Student: What are we starting from?

Tutor: A nanobody and a transcriptional repressor from Acholeplasmataceae, possibly just one domain of it. Every structure and binding effect here is computed, and none is measured.

Student: Here are the sequences, each numbered consecutively rather than by an antibody scheme.

Target: MSARNTNQKQIVYEALLEHKDHPTSLEIYQGLKKRGEKIGKTTVYRILNNLVQEEKICRINTFNNVSHYDYVLDGHIHFICEKCNKIIDLENTKYLQDALKEMHINHNNLLIYGICADCKGDKEESLF

Starting nanobody: EVQLVESGGGLVQAGGSLRLSCVASGIIVSKNAMAWYRQPPGNERDWVATIAGDRTRYADSVKGRFTVSRDNAKNTLYLQMNSLEPEDTATYYCWDGWDSIWGQGTLVTVSS

In silico complex, binder last:
């Protein structure tokens, strides 16, 4: 039996995996509700927090104070746009890995904040 | 006990194709985030591709050439590698995201 053998923990983890992007706590709960699962919202949020603490999933906080979630993928970086809150998956390049090697960085929670290409283009376009 | 067994590696000419397999036991492939990594000779392991639910992700270096998939009935993960180049030479590993467990690896050698 795997370490995630609790029925509710497995149901929430699988619900996260079925999303195509970085779902919020509410989106995960609504997906479970649509499937007819009898799991309460508070229980879903508690399980998500537990899974983050156990390092089975990662939490991505956006600038609108909304938590998003993704499964753990070693060597990935999440970029969060300061304007639109879009979350973009970036590849953790060899150059960055070499630069950080001596610091024992927890790669599961590498976050970068900035302005995405779409928002940058709109900003530059509006100046003219 | 979770075990991951990779196979399908070998020697192939540049431009050729190979399909790698990873047979899993002790986990259910369709209920887990599963990935392929590779370790070029003398280098660190690099991420290649991931499948989780219906979502697939690919490293920029392999997009359009490699396809990750699974066969749920056989509890098996696949990596279809097309248009192979010498820089794709590496030992390829299957990875289980929940347990953070690696298989033994299968060697792919791409000659020019």
């Amino acid at each position: 039996m795997s370490a995630r053998n609790t029925n509710q923990k497995q149901i929430v983890y699988e619900a996260l995996l079925e999303h195509k992007d970085h779902p919020t706590s509410l989106e995960i709960y609504q997906g479970l509700k649509k499937r007819g699962e009898k799991i309460g919202k508070t229980t879903v949020y508690r399980i998500l927090n537990n899974l983050v603490q156990e390092e089975k999933i990662c939490r991505i906080n956006t600038f609108n104070n909304v938590s998003h979630y993704d499964y753990v993928l070693d060597g990935h970086i999440h970029f969060i746009c300061e304007k639109c809150n879009k979350i973009i998956d970036l590849e953790n390049t060899k150059y960055l890995q070499d630069a950080l090697k001596e610091m024992h960085i927890n790669h599961n929670n590498l976050l970068i904040y900035g302005i995405c290409a779409d928002c940058k283009g709109d900003k530059e376009e509006s100046l003219f | 006990e979770v075990q991951l067994v990779e196979s399908g590696g070998g020697l192939v000419q540049a431009g050729g194709s190979l399909r790698l397999s990873c047979v899993a036991s002790g986990i259910i492939v369709s209920k887990n985030a599963m990935a392929w990594y590779r370790q070029p000779p003398g280098n660190e392991r690099d991420w290649v591709a991931t499948i989780a639910g219906d979502r697939t992700r690919y490293a920029d270096s392999v997009k359009g050439r490699f396809t990750v998939s699974r066969d749920n009935a056989k509890n098996t993960l696949y990596l279809q590698m097309n248009s192979l180049e010498p820089e794709d030479t590496a030992t390829y590993y299957c990875w289980d995201g929940w347990d953070s467990i690696w298989g033994q690896g299968t060697l792919v050698t791409v000659s020019s």

How does it sit?

Tutor: In CDR1, K31 rests on target E14 and A33 on target Y71. In CDR2, T50 and A52 also meet Y71, while R55 and R57 form salt bridges with target D70 and D89. Framework Y37 and W47 cover the target's L73–H76 loop, and W98 in CDR3 lies against target R4, Y13, L51 and K56.

Student: Each round mutates the incumbent, the best nanobody so far. What does K31A/G53A/R55K do?

Tutor: It brings a large predicted loss, with no reliable pose. Alanine at 31 may fall short of target E14, and lysine at 55 may bridge the target's acids less well, but neither can be singled out.

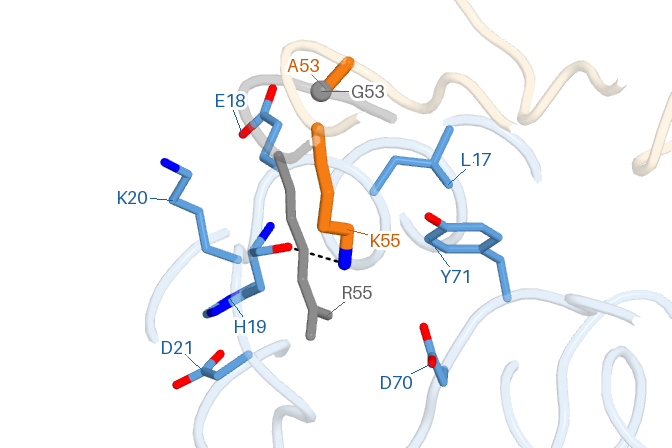
R55K and G53A near target L17, K20 and D70, with old side chains gray, new ones orange and target residues blue. The close-ups each come from a single predicted structure, whose polar contacts are dashed; the text goes by what most predictions agree on, which may be fewer bonds.

Student: And K31N/G53S?

Tutor: That is predicted to be harmful. N31 still meets target E14, S53 hydrogen-bonds to target L17's backbone, and binder D54 gains a salt bridge with target K20. These contacts don't explain the setback.

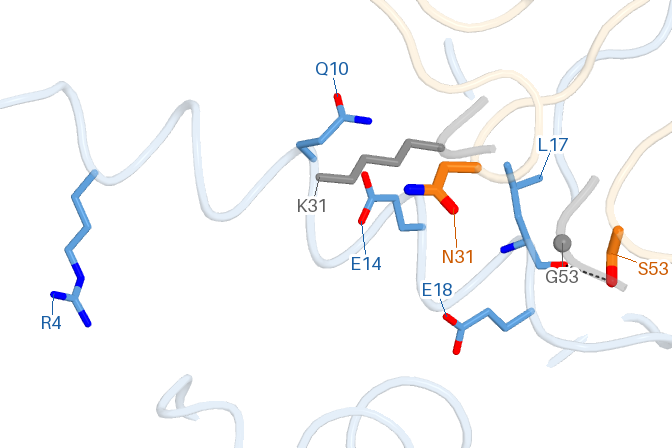
K31N and G53S beside target E14 and L17.

Student: What about T50H/G53L/R55G?

Tutor: It is predicted to be strongly deleterious, and no convincing complex emerges. Glycine cannot replace R55's salt bridges, and the two bulkier residues may crowd target L73 and L17.

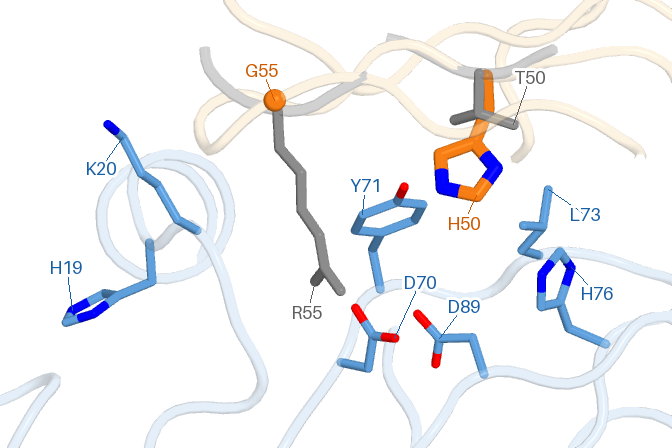
R55G and T50H laid onto the incumbent's pose, near target D70, L73 and D89.

Student: Next comes G53D/R55I.

Tutor: The predicted loss is large, and the pose is again uncertain. Removing a positive charge and adding a negative one plausibly suits the target's D70 and D89 poorly.

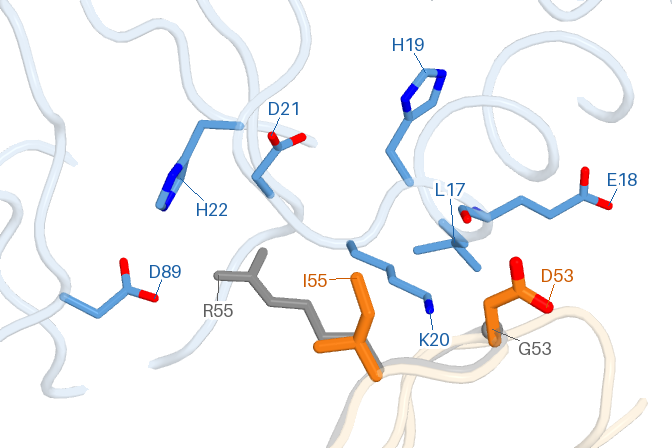
R55I and G53D laid onto the incumbent's pose, near target L17, K20 and D89.

Student: How does G97N/W98F fare in CDR3?

Tutor: It is predicted to be beneficial and becomes the incumbent. G97 had no lasting contact, whereas N97 hydrogen-bonds to target Y13 and K56. F98 trades tryptophan's spread of contacts for target K9, Q10 and Y13, and binder A33 gains a backbone hydrogen bond to Y13. A firmer hold on that tyrosine may be what the pair contributes.

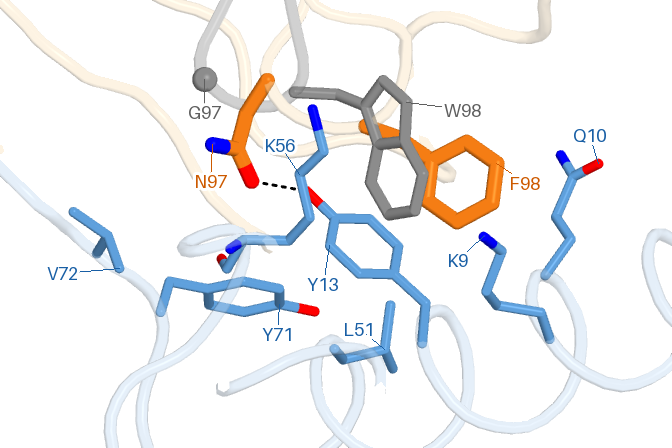
W98F and G97N among target K9, Q10, Y13 and K56.

Student: Then S30R/R55K/N97K?

Tutor: This is a predicted loss. R30 finds no steady partner, and K55 keeps the bridge to target D89 but drops D70. K97 rests on target L73, giving up asparagine's hydrogen bonds to Y13 and K56. Either forfeit could matter.

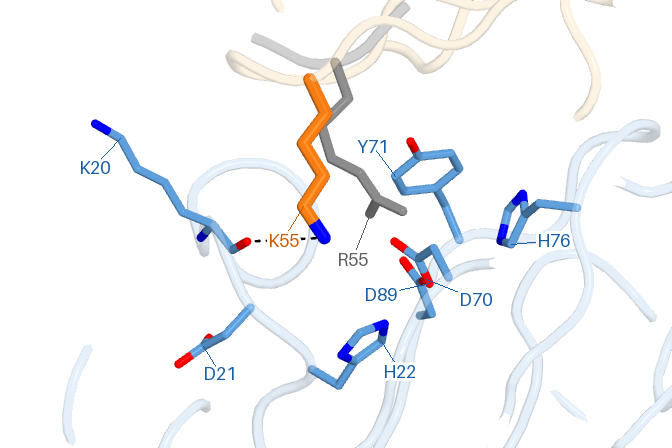
R55K near target K20, D70 and D89.

Student: What happens with K31N/S100D?

Tutor: The pair is predicted to be deleterious, although N31 adds a hydrogen bond to target E14. Binder S100 was hydrogen-bonded to target K56, which D100 only grazes. An opposite charge nearby doesn't guarantee a salt bridge.

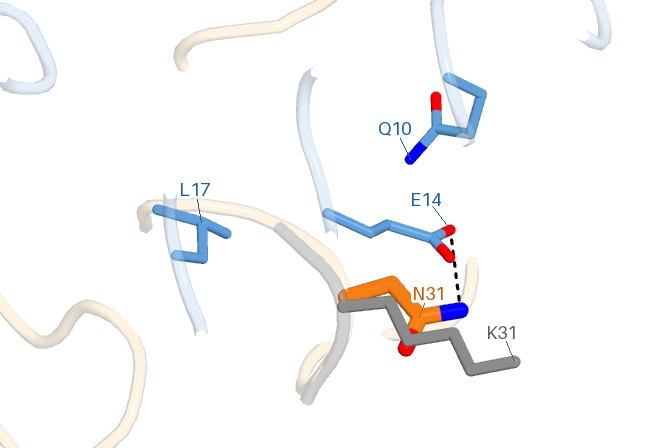
K31N beside target Q10, E14 and L17.

Student: And K31R/T50Q/R57L?

Tutor: That gives a predicted gain, so all three carry forward. R31 stays on target E14. Q50 retains threonine's contact with target L73 and reaches further, hydrogen-bonding to G75's backbone and to H76. L57 surrenders a salt bridge with target D89 but lies against G75 and H76. A closer fit to this loop probably outweighs the lost charge pair.

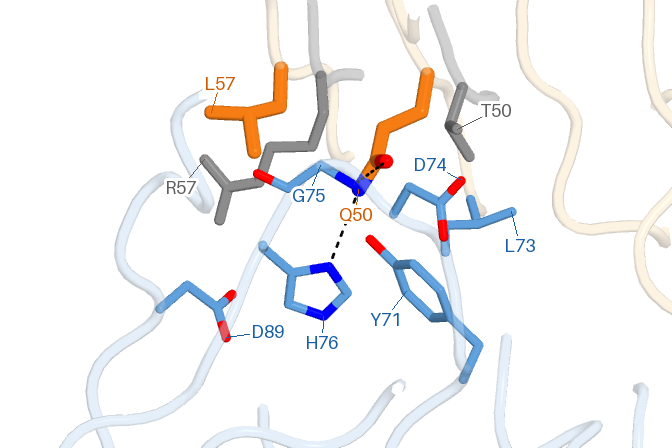
T50Q and R57L along target L73, G75, H76 and D89.

Student: What of N32I/D54Y?

Tutor: It is predicted to be neutral, so the incumbent stays. I32 meets target Y13 more fully than asparagine did, while Y54 replaces a salt bridge to target K20 with packing. The effects may cancel, or both may be small.

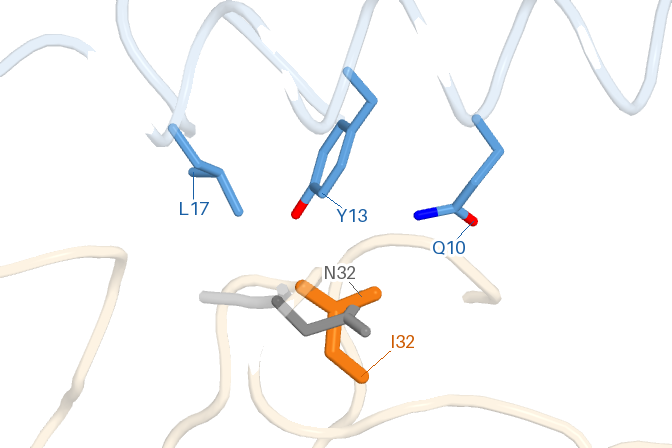
N32I near target Q10, Y13 and L17.

Student: How about R31M/A33R?

Tutor: It is predicted to be very harmful, leaving no trustworthy pose. Binder A33 nestles against target Y71 and L73 with its backbone bonded to Y13, so arginine probably lacks room. Methionine also removes the positive charge beside target E14.

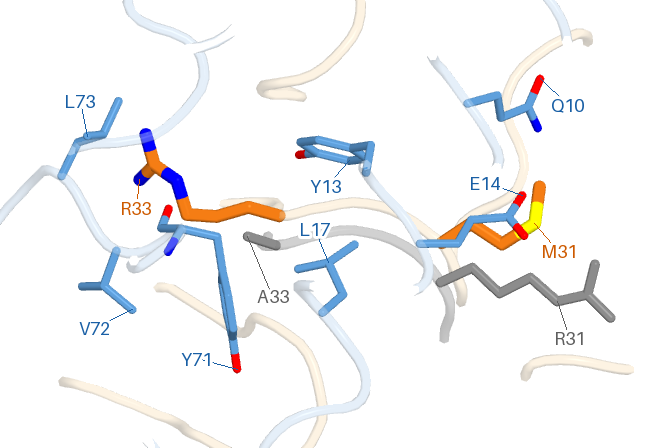
A33R and R31M near target Y13, E14, Y71 and L73.

Student: And A33K/A52S/S100Y?

Tutor: Another large predicted loss, without a dependable pose. Lysine may overfill the same space at 33. But S52 also puts a polar group against target Y71, and Y100 replaces the serine bonded to target K56, so the cause is unresolved.

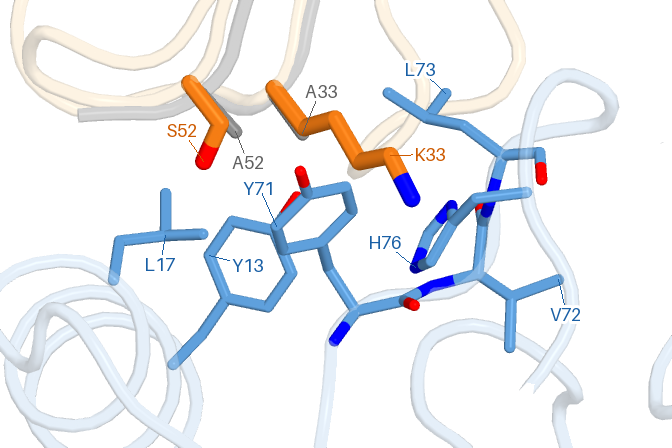
A33K and A52S laid onto the incumbent's pose, near target Y13, Y71 and L73.

Student: What does N32I/A59V/F98V do?

Tutor: It is predicted to be harmful. I32 gains contact with target Y13, and V59 with target K94. V98 keeps Y13 but loses phenylalanine's contacts with target K9 and Q10. Valine may be too short, though contacts shift elsewhere too.

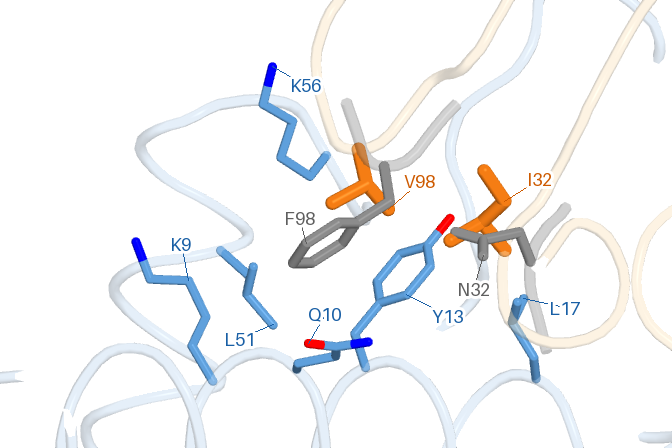
F98V and N32I near target K9, Q10 and Y13.

Student: Next is R31S/F98L.

Tutor: This pair is predicted to be helpful and takes over as incumbent. S31 adds a hydrogen bond to target E14 and, through its backbone, one to target Q10. L98 sits on target Y13 and K56. It too gives up K9 and Q10, so those contacts seem dispensable, and position 98 apparently needs no aromatic ring.

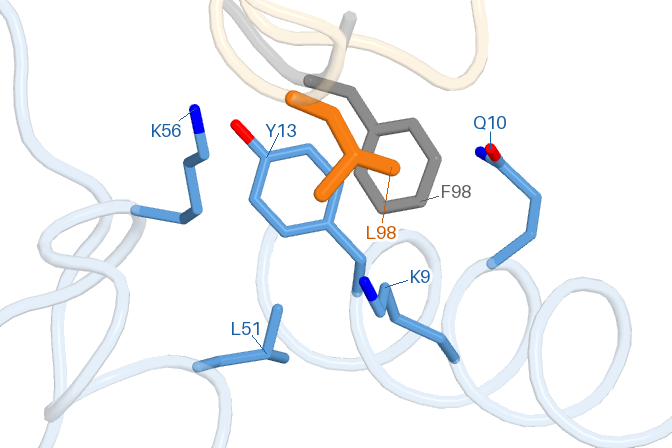
F98L among target K9, Q10, Y13 and K56.

Student: And N32E/G53L/D54G?

Tutor: The predicted loss is large. E32 remains peripheral, L53 presses on target L17 and E18, and G54 abandons the salt bridge to target K20. Losing that bridge was tolerated with D54Y, so suspicion falls more on the added acid or on swapping glycines within CDR2, which could strain its turn.

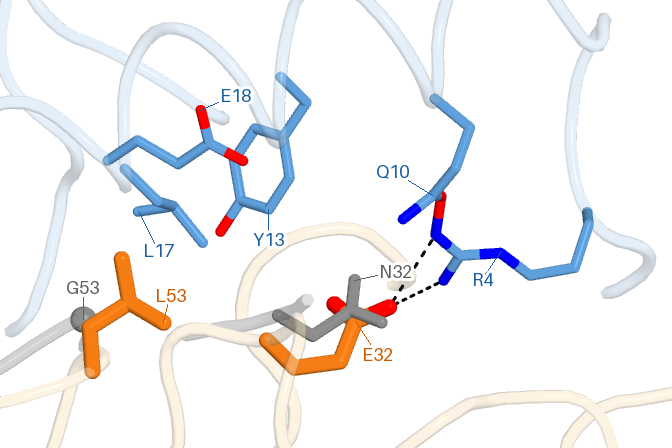
N32E and G53L near target Y13, L17 and E18.

Student: What about A52N/R55M/L57Y?

Tutor: It is predicted to be severely deleterious, with no credible pose. Methionine cannot form R55's salt bridges to target D70 and D89. The larger N52 and Y57 may also fit poorly against target Y71 and H76.

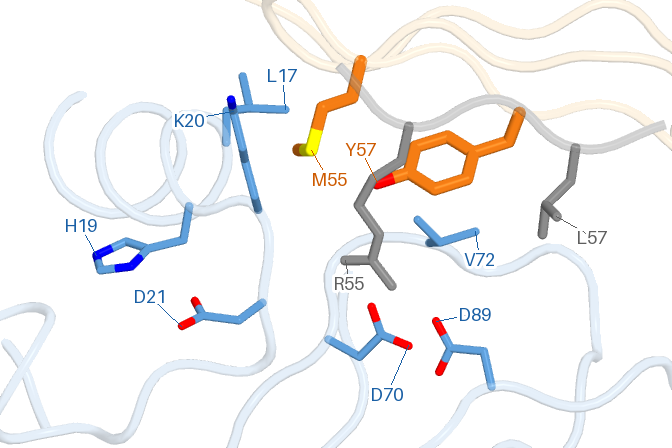
R55M and L57Y near target K20, D70 and D89.

Student: How does S31R/N32R/Y58E fare?

Tutor: It is a predicted gain and the new incumbent. R31 lies on target E14 without serine's hydrogen bonds, R32 only skims target Q10, Y13 and L17, and E58 just brushes target E91. Binder A33 regains its backbone bond to Y13, and N97 now leans on that residue. The benefit may be indirect, since the mutated residues' own contacts don't account for it.

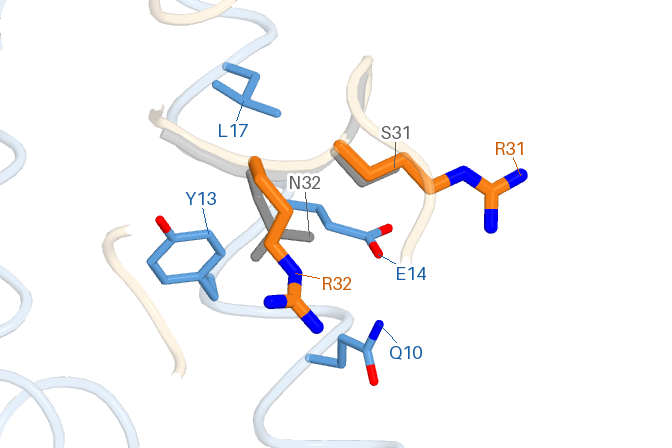
S31R and N32R near target Q10, Y13 and E14.

Student: And A33I/L98G?

Tutor: That is predicted to be highly harmful, and the pose becomes unreliable. Isoleucine may crowd target Y71 and L73, while glycine removes the side chain covering target Y13.

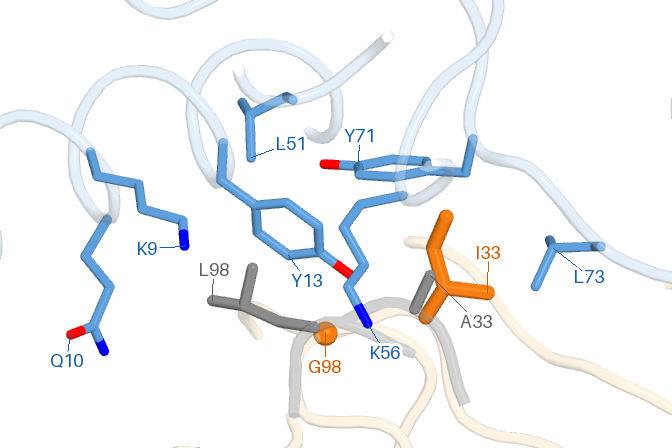
L98G and A33I laid onto the incumbent's pose, near target Y13, K56, Y71 and L73.

Student: What happens with R31H/Q50S/L57T?

Tutor: It is predicted to be deleterious. H31 gains hydrogen bonds to target Q10 and E14, but S50 loses those to target G75 and H76, and T57 has no steady contact. Both shorter side chains seem unable to span the gap to that loop.

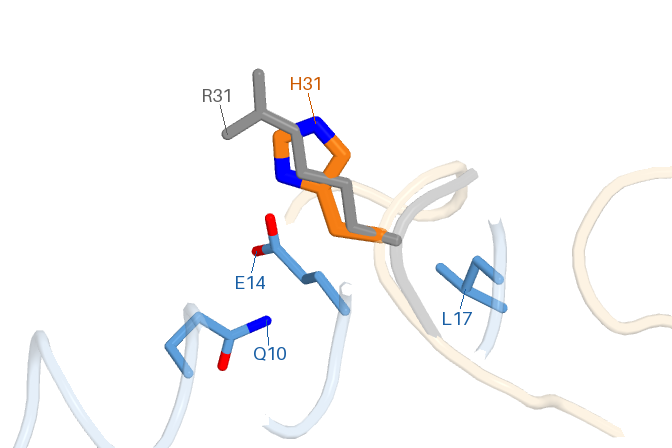
R31H beside target Q10, E14 and L17.

Student: Which design comes out best overall?

Tutor: The one carrying K31R/N32R/T50Q/R57L/Y58E/G97N/W98L. It shows a large predicted gain over the start, with a confidently modelled interface.

Final nanobody: EVQLVESGGGLVQAGGSLRLSCVASGIIVSRRAMAWYRQPPGNERDWVAQIAGDRTLEADSVKGRFTVSRDNAKNTLYLQMNSLEPEDTATYYCWDNLDSIWGQGTLVTVSS

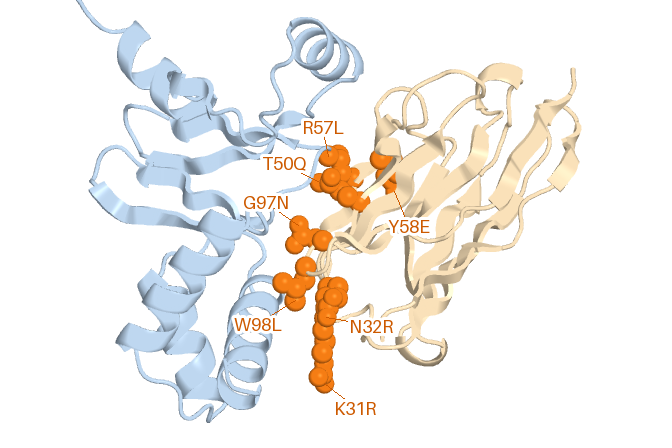
The final complex, with the target pale blue, the binder pale orange and side chains that differ from the start as orange spheres.

Student: So what does this target want from a binder?

Tutor: Mutations always came in groups, so preferences at single positions are inferences. Around target Y13 and K56, the predictions favor hydrogen bonds from asparagine at 97 and serine at 100, with a sizeable hydrophobic residue such as leucine at 98. Along the target's L73–H76 loop, they favor glutamine at 50 and leucine at 57, supported by the unchanged Y37, W47 and W95.

They also favor arginine at 55, bridging target D70 and D89, and alanines at 33 and 52 against target Y71. Position 31, on target E14, accepts arginine or serine.

The predictions argue against enlarging A33, replacing G53 or R55, and shortening the side chains at 50, 57 and 98, since every round that did so to these favored residues lost ground. An extra hydrogen bond at 31 is not enough to offset a poorer fit elsewhere.